# Reading a nanobody interface, mutation by mutation

The starting design is a nanobody modelled against a DUF7344 domain-containing protein from Natrarchaeobaculum sulfurireducens. All structures and binding effects here are computed, not measured.

Target sequence: MESDSMTEHPIVDEDGLVRATCDLESLFRLLANDRRRQVAATLEAMADDCIDLEETLTAVATANGDSKADRDDWRVEFHHVHLPLFEDVGLMEYDEHTGTVRWYHCDVLTDVLSAVDADRSAVVR

Starting nanobody: EVQLVESGGGLVQAGGSLRLSCAASGSIFSTLVSGWYRQAPGKQRVVVASIFGGSRKGYSNSVKGRFTISRDNAKNTVYLQMNSLKPEDTAVYYCWLLRNNDFLYWGQGTQVTVSS

The two are predicted to dock like this:
């Protein structure tokens, strides 16, 4: 029985740019976690659409002051818990062979991050 | 708290060049991502150039080979050198900075208009 029927797919906008289809309810659920918000803000700010995942995860861990052990735990947690959530909403596609993610930009994401930033300014305008 | 002021925009003929500057009121040393996005009238924003971790440069396909991003930590300034400008590059250009994964700042923007 297939369980993958809810995966979001990217679309091409009227200018030919490849974008995520951003269901607002799904974005609020995704962004209810502080570390997911930090990853999302980092990737959305980049011009590249193909980005090294481990370098990104390290940057988030470093910004939070993680020890080396906590960084290792963070990497495991991301791959097992968070990555599937990002893929399900259509914001990223992970290539395990290269260790890179393809990030799909979503203008709604920036707006949602600004609106959800009631907690310690994870997003600023 | 960081404030950003963009400058260097203007009217230019197709094929011309402009250099945009983004002056920050505080140190940009701790900036994780610095970059430029643009927004044309009635269009969504597009991130056109970025620097990750202080050194890794990225460009959207529409500007690759024509635009060069750079930053000068001593002057707390991020630059965008724009060459071979096309009418399609007409937009308001904004710089933005993500500091310590926590704070995304952007300025008021500078208008770039490319006439054919």
């Amino acid at each position: 029985m297939e369980s993958d029927s809810m995966t979001e797919h990217p679309i091409v906008d009227e200018d030919g740019l490849v974008r995520a289809t951003c269901d607002l309810e799904s974005l609020f659920r995704l962004l209810a976690n502080d570390r997911r918000r930090q990853v999302a803000a980092t990737l959305e700010a980049m011009a590249d659409d193909c980005i090294d995942l481990e370098e990104t995860l390290t940057a988030v861990a470093t910004a939070n002051g993680d020890s080396k052990a906590d960084r290792d735990d963070w990497r495991v947690e991301f791959h097992h818990v968070h990555l599937p959530l990002f893929e399900d909403v259509g914001l990223m596609e992970y290539d395990e062979h290269t260790g890179t993610v393809r990030w799909y930009h979503c203008d709604v994401l920036t707006d949602v991050l600004s609106a959800v930033d009631a907690d310690r300014s994870a997003v600023v305008r | 708290e960081v404030q950003l002021v963009e400058s260097g925009g203007g009217l230019v003929q197709a094929g011309g060049s402009l250099r945009l500057s983004c002056a920050a009121s505080g140190s940009i040393f701790s900036t994780l991502v610095s970059g430029w996005y643009r927004q044309a009238p009635g269009k969504q924003r597009v991130v056109v150039a970025s620097i990750f971790g202080g050194s890794r440069k990225g460009y959207s396909n529409s500007v690759k080979g024509r635009f060069t991003i750079s930053r000068d930590n001593a002057k707390n300034t991020v630059y965008l050198q724009m060459n071979s400008l096309k009418p399609e590059d007409t937009a308001v250009y904004y710089c933005w900075l993500l500091r310590n994964n926590d704070f995304l700042y952007w300025g008021q923007g500078t208008q770039v208009t490319v006439s054919s």

Numbering is sequential along each chain, not by an antibody scheme. The binder's three CDR loops cover a largely helical patch of the target that includes Ala41, Thr42, Ala45, Met46, Glu55 and Ala59. Its framework reaches the target's Asp15, Arg19, Asp107 and Thr110. Every mutation is in the binder, and each variant is made from and compared with the running best.

## 1. Leu104 to Gln

Leu104, in CDR3, has no stable contact with the target. What does a polar Gln do here?

Result: The mutation is predicted to be harmful and is dropped. Gln104 lies against the target's Leu113 and Asp117, with a backbone hydrogen bond to the latter. These added contacts do not explain the setback.

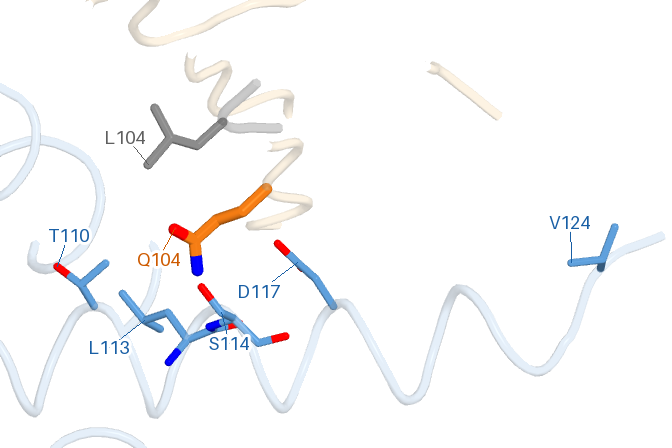
Leu104 to Gln near the target's Leu113 and Asp117, with old side chains gray, new ones orange and target residues blue. Each close-up shows one of several predicted models, with close polar atoms joined by dashes; some don't hold up in repeat predictions, and the text doesn't count them.

## 2. Ser50 to Tyr, Tyr59 to Trp, Leu104 to Lys

In CDR2, Ser50 rests on the target's Met46 and hydrogen-bonds to its Ala47 backbone, while Tyr59 grazes its Ala47 and Asp48. Leu104 has no regular partner. How do bigger rings and a positive charge fare?

Result: The set is predicted to be strongly deleterious, with no reliable bound arrangement. Tyr50 may be too bulky against the target loop, though no mutation is isolated.

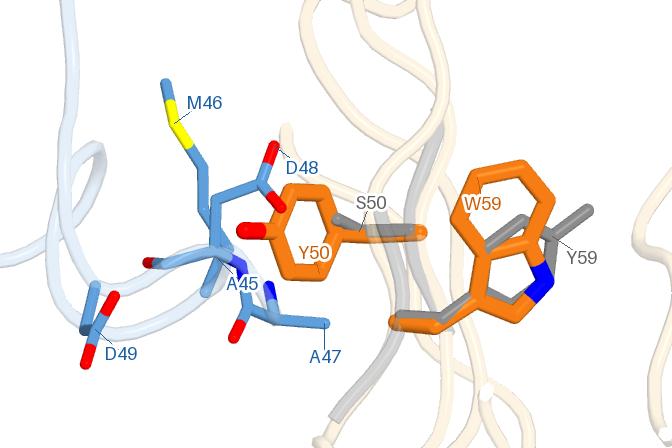
Ser50 to Tyr and Tyr59 to Trp, overlaid on the running best's pose beside target Met46, Ala47 and Asp48.

## 3. Phe52 to Leu, Leu104 to Ser

Phe52, in CDR2, sits on the target's Met46, Glu55 and Ala59; Leu104 lacks a lasting contact. What if both shrink?

Result: The pair is predicted to improve binding and becomes the running best. Leu52 keeps those partners and adds target Thr56, while Ser104 hydrogen-bonds to target Asp117. The binder shifts, bringing its Leu32 onto target Gln38 and Val60 and giving up some framework contacts. Leu may nestle better than a flat ring, but the credit cannot be divided.

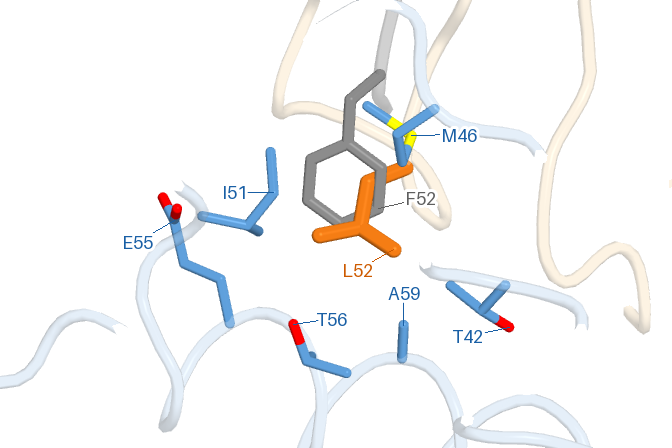
Phe52 to Leu among target Met46, Glu55, Thr56 and Ala59.

## 4. Leu32 to Phe, Ser50 to Thr

Leu32, in CDR1, now touches the target's Gln38, Val60 and Ala63, and Ser50 still meets its Met46 and Ala47. What does extra bulk do?

Result: Binding is predicted to be severely impaired, and no credible complex emerges. Phe32 may crowd the target helices, although Thr50 could contribute.

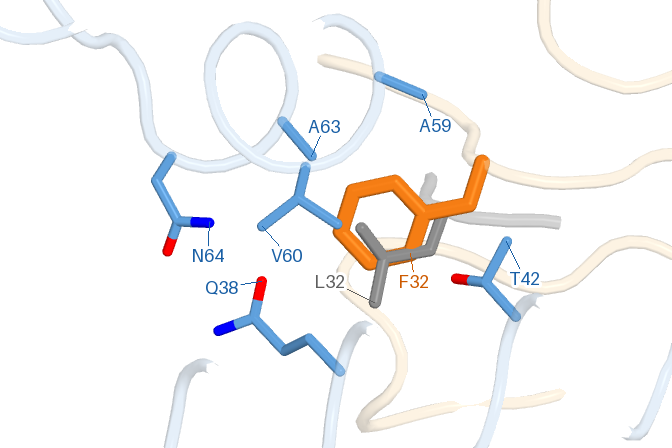
Leu32 to Phe beside target Gln38, Val60 and Ala63.

## 5. Ser55 to Thr, Asp102 to Leu, Phe103 to Tyr

Ser55, in CDR2, has no consistent contact. In CDR3, Asp102 forms a salt bridge with target Arg37 and touches target Val116, while Phe103 lies on the target's Asp117 and Arg120. How does the interface respond?

Result: This variant is predicted to be beneficial and takes over as the running best. Leu102 packs against the target's Arg37, Gln38 and Val116, Tyr103 meets its Asp117 and Ala118, and Thr55 brushes its Glu55. Covering nonpolar surface may be worth more than the salt bridge, though the mutations are only tested together.

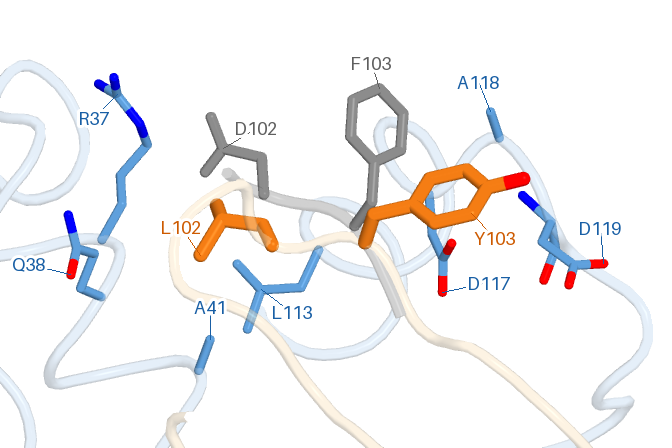
Asp102 to Leu and Phe103 to Tyr near target Arg37, Gln38, Asp117 and Ala118.

## 6. Arg56 to Thr

The binder's Arg56, in CDR2, forms salt bridges with the target's Asp48 and Glu55 and hydrogen-bonds to its Cys50 backbone. What follows from a short, uncharged replacement?

Result: On its own, this mutation is predicted to be helpful, and it joins the running best. The new Thr only skims the target's Met46, Ile51 and Glu55. However, binder Leu52 trades target Glu55 for Thr42, and framework Lys64 pairs with target Asp48. Removing the long side chain perhaps lets CDR2 settle more comfortably.

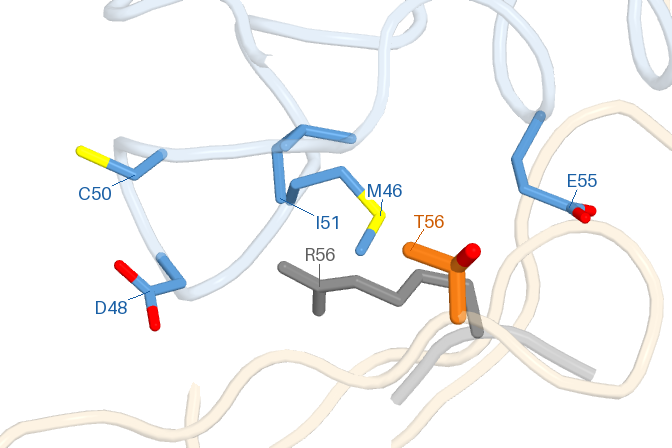
Arg56 to Thr near target Asp48, Cys50, Ile51 and Glu55.

## 7. Ser30 to Thr, Tyr103 to Arg

Ser30, in CDR1, just reaches target Ala63, and Tyr103 now rests on the target's Val116 and Asp117. What comes of a methyl group and a positive charge?

Result: The pair is predicted to be neutral, so the running best stands. Thr30 stays peripheral, while Arg103 contacts target Asp119 and hydrogen-bonds to target Ser121, apparently an even exchange.

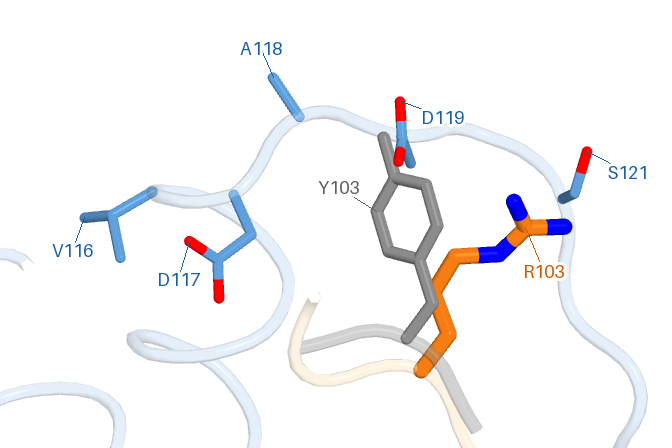
Tyr103 to Arg near target Asp117, Asp119 and Ser121.

## 8. Ser30 to Thr, Gly54 to Ala, Lys57 to Arg

Ser30 grazes target Ala63. In CDR2, Gly54 has no firm contact and Lys57 brushes target Met46. What do these conservative swaps add up to?

Result: They are predicted to be harmless, but are not kept. All remain on the fringe, which may explain the small effect, although the binder's Thr55 and Thr56 gain backbone hydrogen bonds with target Glu55.

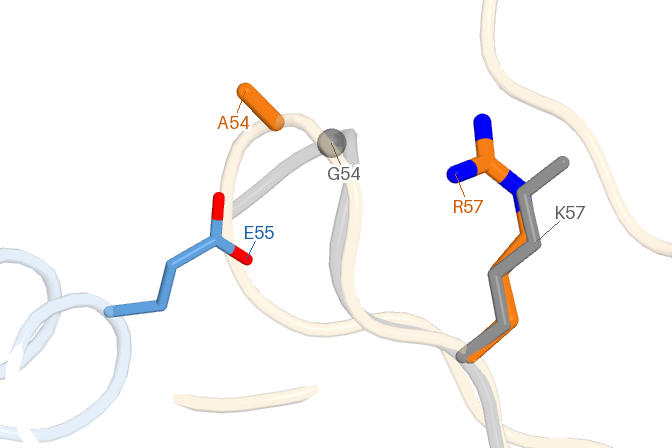
Lys57 to Arg and Gly54 to Ala, with target Glu55.

## 9. Leu52 to Val, Gly58 to Asn, Ser104 to Arg

Leu52 sits among the target's Thr42, Met46, Thr56 and Ala59. Gly58 skims the target loop from Met46 to Asp48, and Ser104 hydrogen-bonds to target Asp117. How does this combination fare?

Result: It is predicted to be very harmful, leaving no dependable pose. Val52 may be too short to fill Leu's place, but the other mutations could share the blame.

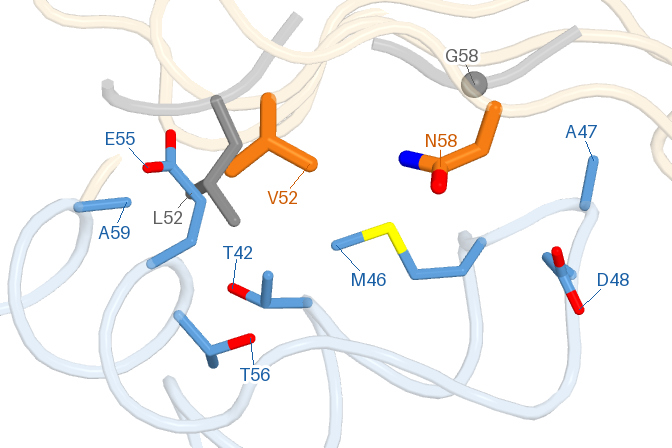
Leu52 to Val and Gly58 to Asn near target Thr42, Met46, Asp48 and Ala59.

## 10. Tyr103 to Arg

Tyr103 lies on the target's Val116 and Asp117. What does Arg do by itself?

Result: The predicted effect is neutral, and Tyr stays. Arg103 only lightly touches the target's Val116, Asp117 and Asp119, suggesting that the ring's packing is dispensable.

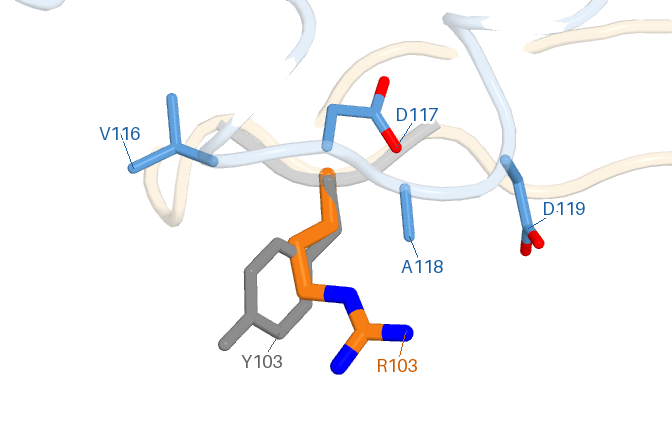
Tyr103 to Arg beside target Val116, Asp117 and Asp119.

## 11. Leu52 to Tyr, Tyr59 to Phe, Tyr105 to Trp

Leu52 contacts the target's Thr42, Met46, Thr56 and Ala59. Tyr59 brushes target Ala47 and Asp48, and Tyr105, in CDR3, brushes target Asp119. What do different aromatics bring?

Result: The variant is predicted to impair binding greatly. The binder moves: Tyr52 loses target Thr42 and reaches Ile51 and Glu55, while Trp105 finds target Arg120 and Val124. Phe59 remains marginal. The ring at 52 may push the binder out of place, though it is not tested alone.

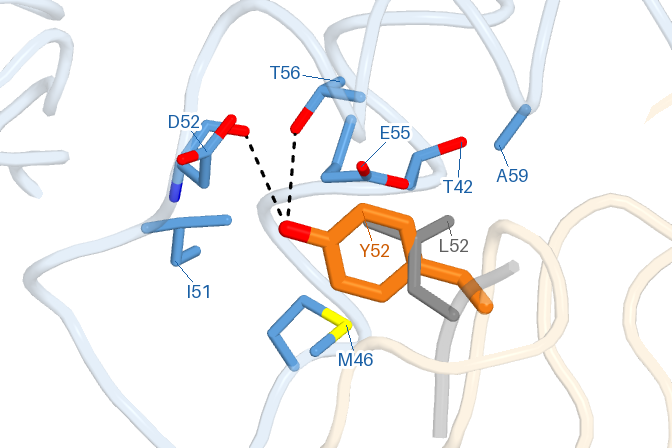
Leu52 to Tyr among target Thr42, Met46, Ile51 and Glu55.

## 12. Ser50 to Thr, Gly58 to Arg, Tyr103 to Asp

Ser50 meets the target's Met46 and Ala47 backbone, Gly58 grazes that loop, and Tyr103 covers target Val116 and Asp117. What happens with a methyl group and opposite charges added?

Result: Overall the set is predicted to be neutral, and it is not adopted. Thr50 keeps the hydrogen bond. Arg58 packs along the loop and pairs with target Asp48, which binder Lys64 releases, while Asp103 sits near the like charges of target Asp117 and Asp119. Gains and losses may cancel. Thr50's tolerance here points toward Phe32 as the problem in variant 4.

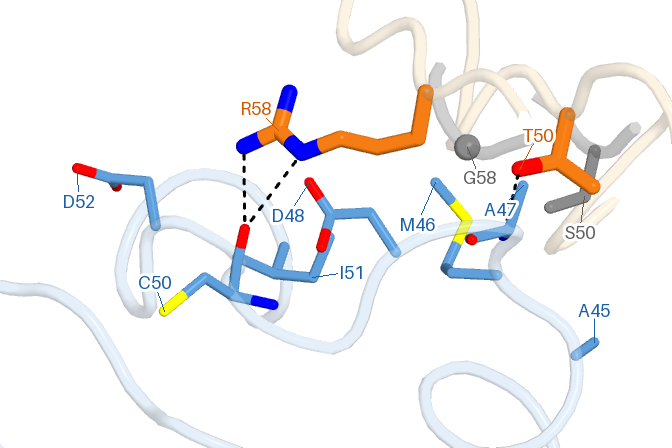
Gly58 to Arg and Ser50 to Thr along target Met46, Ala47, Asp48 and Ile51.

## 13. Tyr103 to Asn, Ser104 to Arg

Tyr103 packs against target Val116 and Asp117, and Ser104 hydrogen-bonds to that Asp. What if both are replaced?

Result: The change is predicted to be harmless, and the running best remains. Asn103 skims the target's Asp117 and Ala118, and Arg104 its Ala45 and Ala122. Ser104's hydrogen bonds thus seem optional, and Arg104 alone probably does not explain variant 9.

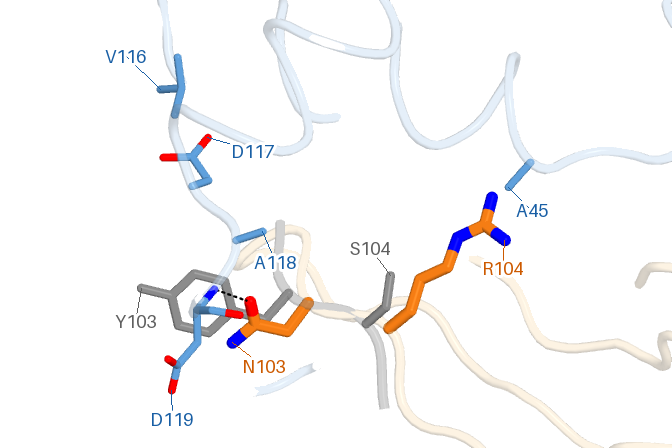
Tyr103 to Asn and Ser104 to Arg near target Ala45, Asp117 and Ala118.

## 14. Phe29 to Leu, Gly54 to Ala

Neither Phe29, in CDR1, nor Gly54 holds a contact with the target. Does altering them matter?

Result: Predicted to be neutral, the pair is set aside. Leu29 just reaches the target's Thr62 and Ala63, Ala54 stays clear, and binder Leu52 loses target Thr42. Both mutations probably lie too far out to count.

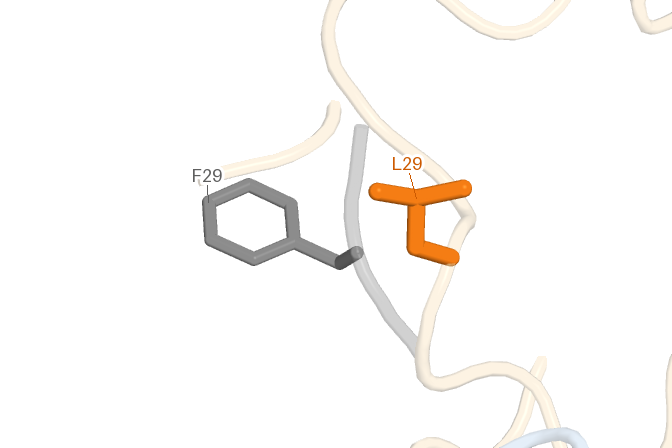
The Phe29 to Leu site, with no target residue close enough to draw.

## 15. Phe29 to Leu

Phe29 has no settled partner on the target. What does Leu do alone?

Result: Again the mutation is predicted to be harmless and is not kept. Leu29 brushes the target's Thr62 and Ala63, seemingly too lightly to matter.

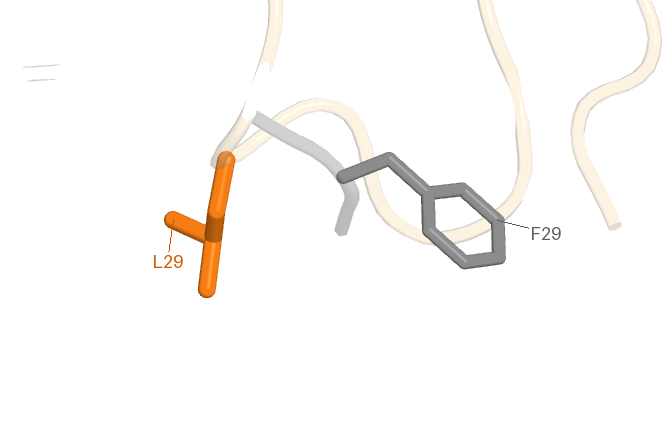
Phe29 to Leu, with no target residue near enough to be shown.

## 16. Leu32 to Tyr, Ser50 to Met, Leu52 to Asn

Leu32 touches the target's Gln38 and Val60, Ser50 its Met46 and Ala47, and Leu52 its Thr42, Met46, Thr56 and Ala59. How do new sizes and polarities suit these sites?

Result: The combination is predicted to be highly deleterious, with no convincing placement on the target. Crowding at 32 or 50 and a polar amide in the nonpolar site at 52 are all plausible causes.

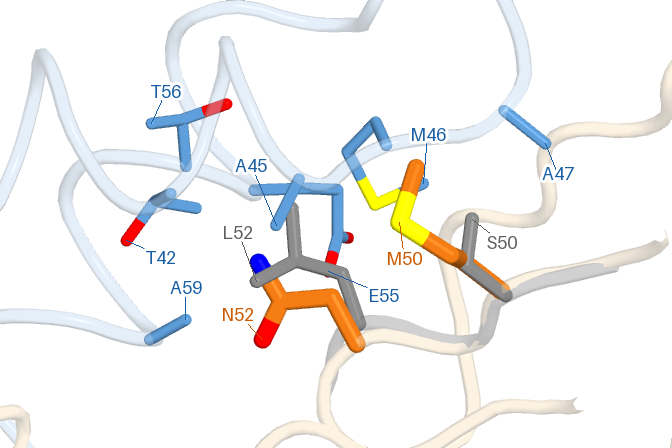
Leu52 to Asn and Ser50 to Met, overlaid on the running best's pose near target Thr42, Met46, Ala47 and Ala59.

## 17. Ser30 to Met

Ser30 grazes target Ala63. What does a longer, nonpolar side chain do?

Result: Met30 is predicted to be neutral, so Ser stays. The contact remains just as light, suggesting an exposed edge position.

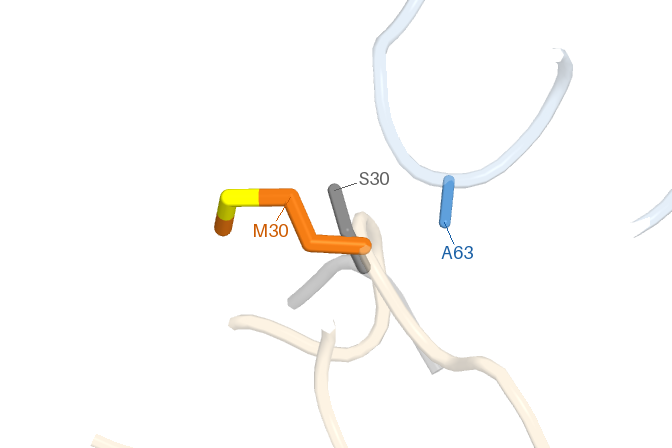
Ser30 to Met beside target Ala63.

## 18. Leu32 to Pro

Leu32 rests against the target's Gln38 and Val60. How does a compact, rigid ring compare?

Result: Pro32 is predicted to impair binding and is discarded. It contacts the target's Ala59 and Ala63 instead, while binder Val33 loses target Met46 and binder Leu52 swaps target Thr42 for Glu55. Pro probably lacks Leu's reach and may also reshape CDR1.

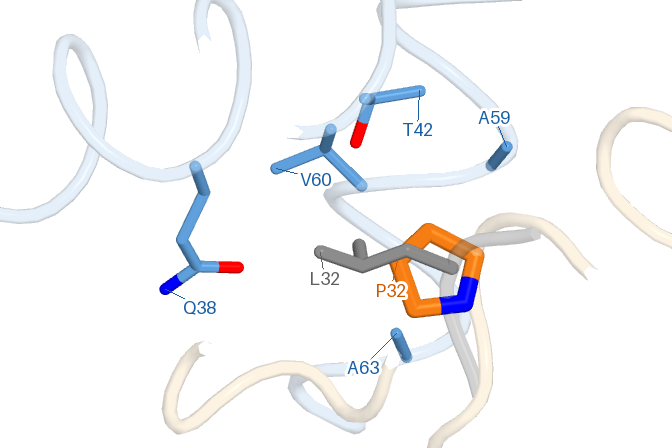
Leu32 to Pro near target Gln38, Ala59, Val60 and Ala63.

## What this target wants from a binder

The overall best is variant 6, predicted to bind far better than the start, with a confidently modelled interface. It carries Phe52 to Leu, Ser55 to Thr, Arg56 to Thr, Asp102 to Leu, Phe103 to Tyr and Leu104 to Ser.

Final nanobody: EVQLVESGGGLVQAGGSLRLSCAASGSIFSTLVSGWYRQAPGKQRVVVASILGGTTKGYSNSVKGRFTISRDNAKNTVYLQMNSLKPEDTAVYYCWLLRNNLYSYWGQGTQVTVSS

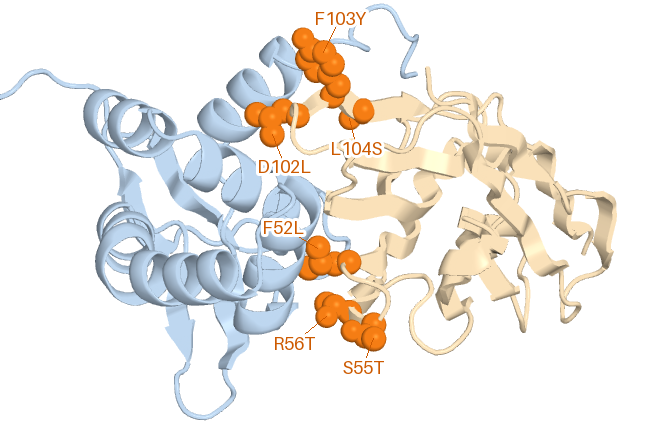
The whole final complex, with the target pale blue, the binder pale orange and side chains that differ from the start as orange spheres.

The predictions favor medium-sized nonpolar side chains against the target's helices: Leu32 on Gln38 and Val60, Leu52 among Thr42, Met46, Thr56 and Ala59, and Leu102 by Arg37, Gln38 and Val116. The binder's Val33, Trp96 and Leu98, never varied, cover the target from Ala41 to Met46.

They also favor a small hydroxyl side chain at binder position 50, bonded to the target's Ala47 backbone, and Thr over Arg at 56, despite the salt bridges lost. Binder positions 29, 30, 54, 57 and 103 look permissive. Position 104 accepts Ser or Arg in the backgrounds tried, although Gln is predicted to be harmful in the starting design.

The predictions argue against Pro at 32 and, less certainly because these mutations come in groups, against aromatics at 32, bulky residues at 50, and Val, Asn or Tyr at 52. On this surface, a close fit appears to count for more than added charge pairs.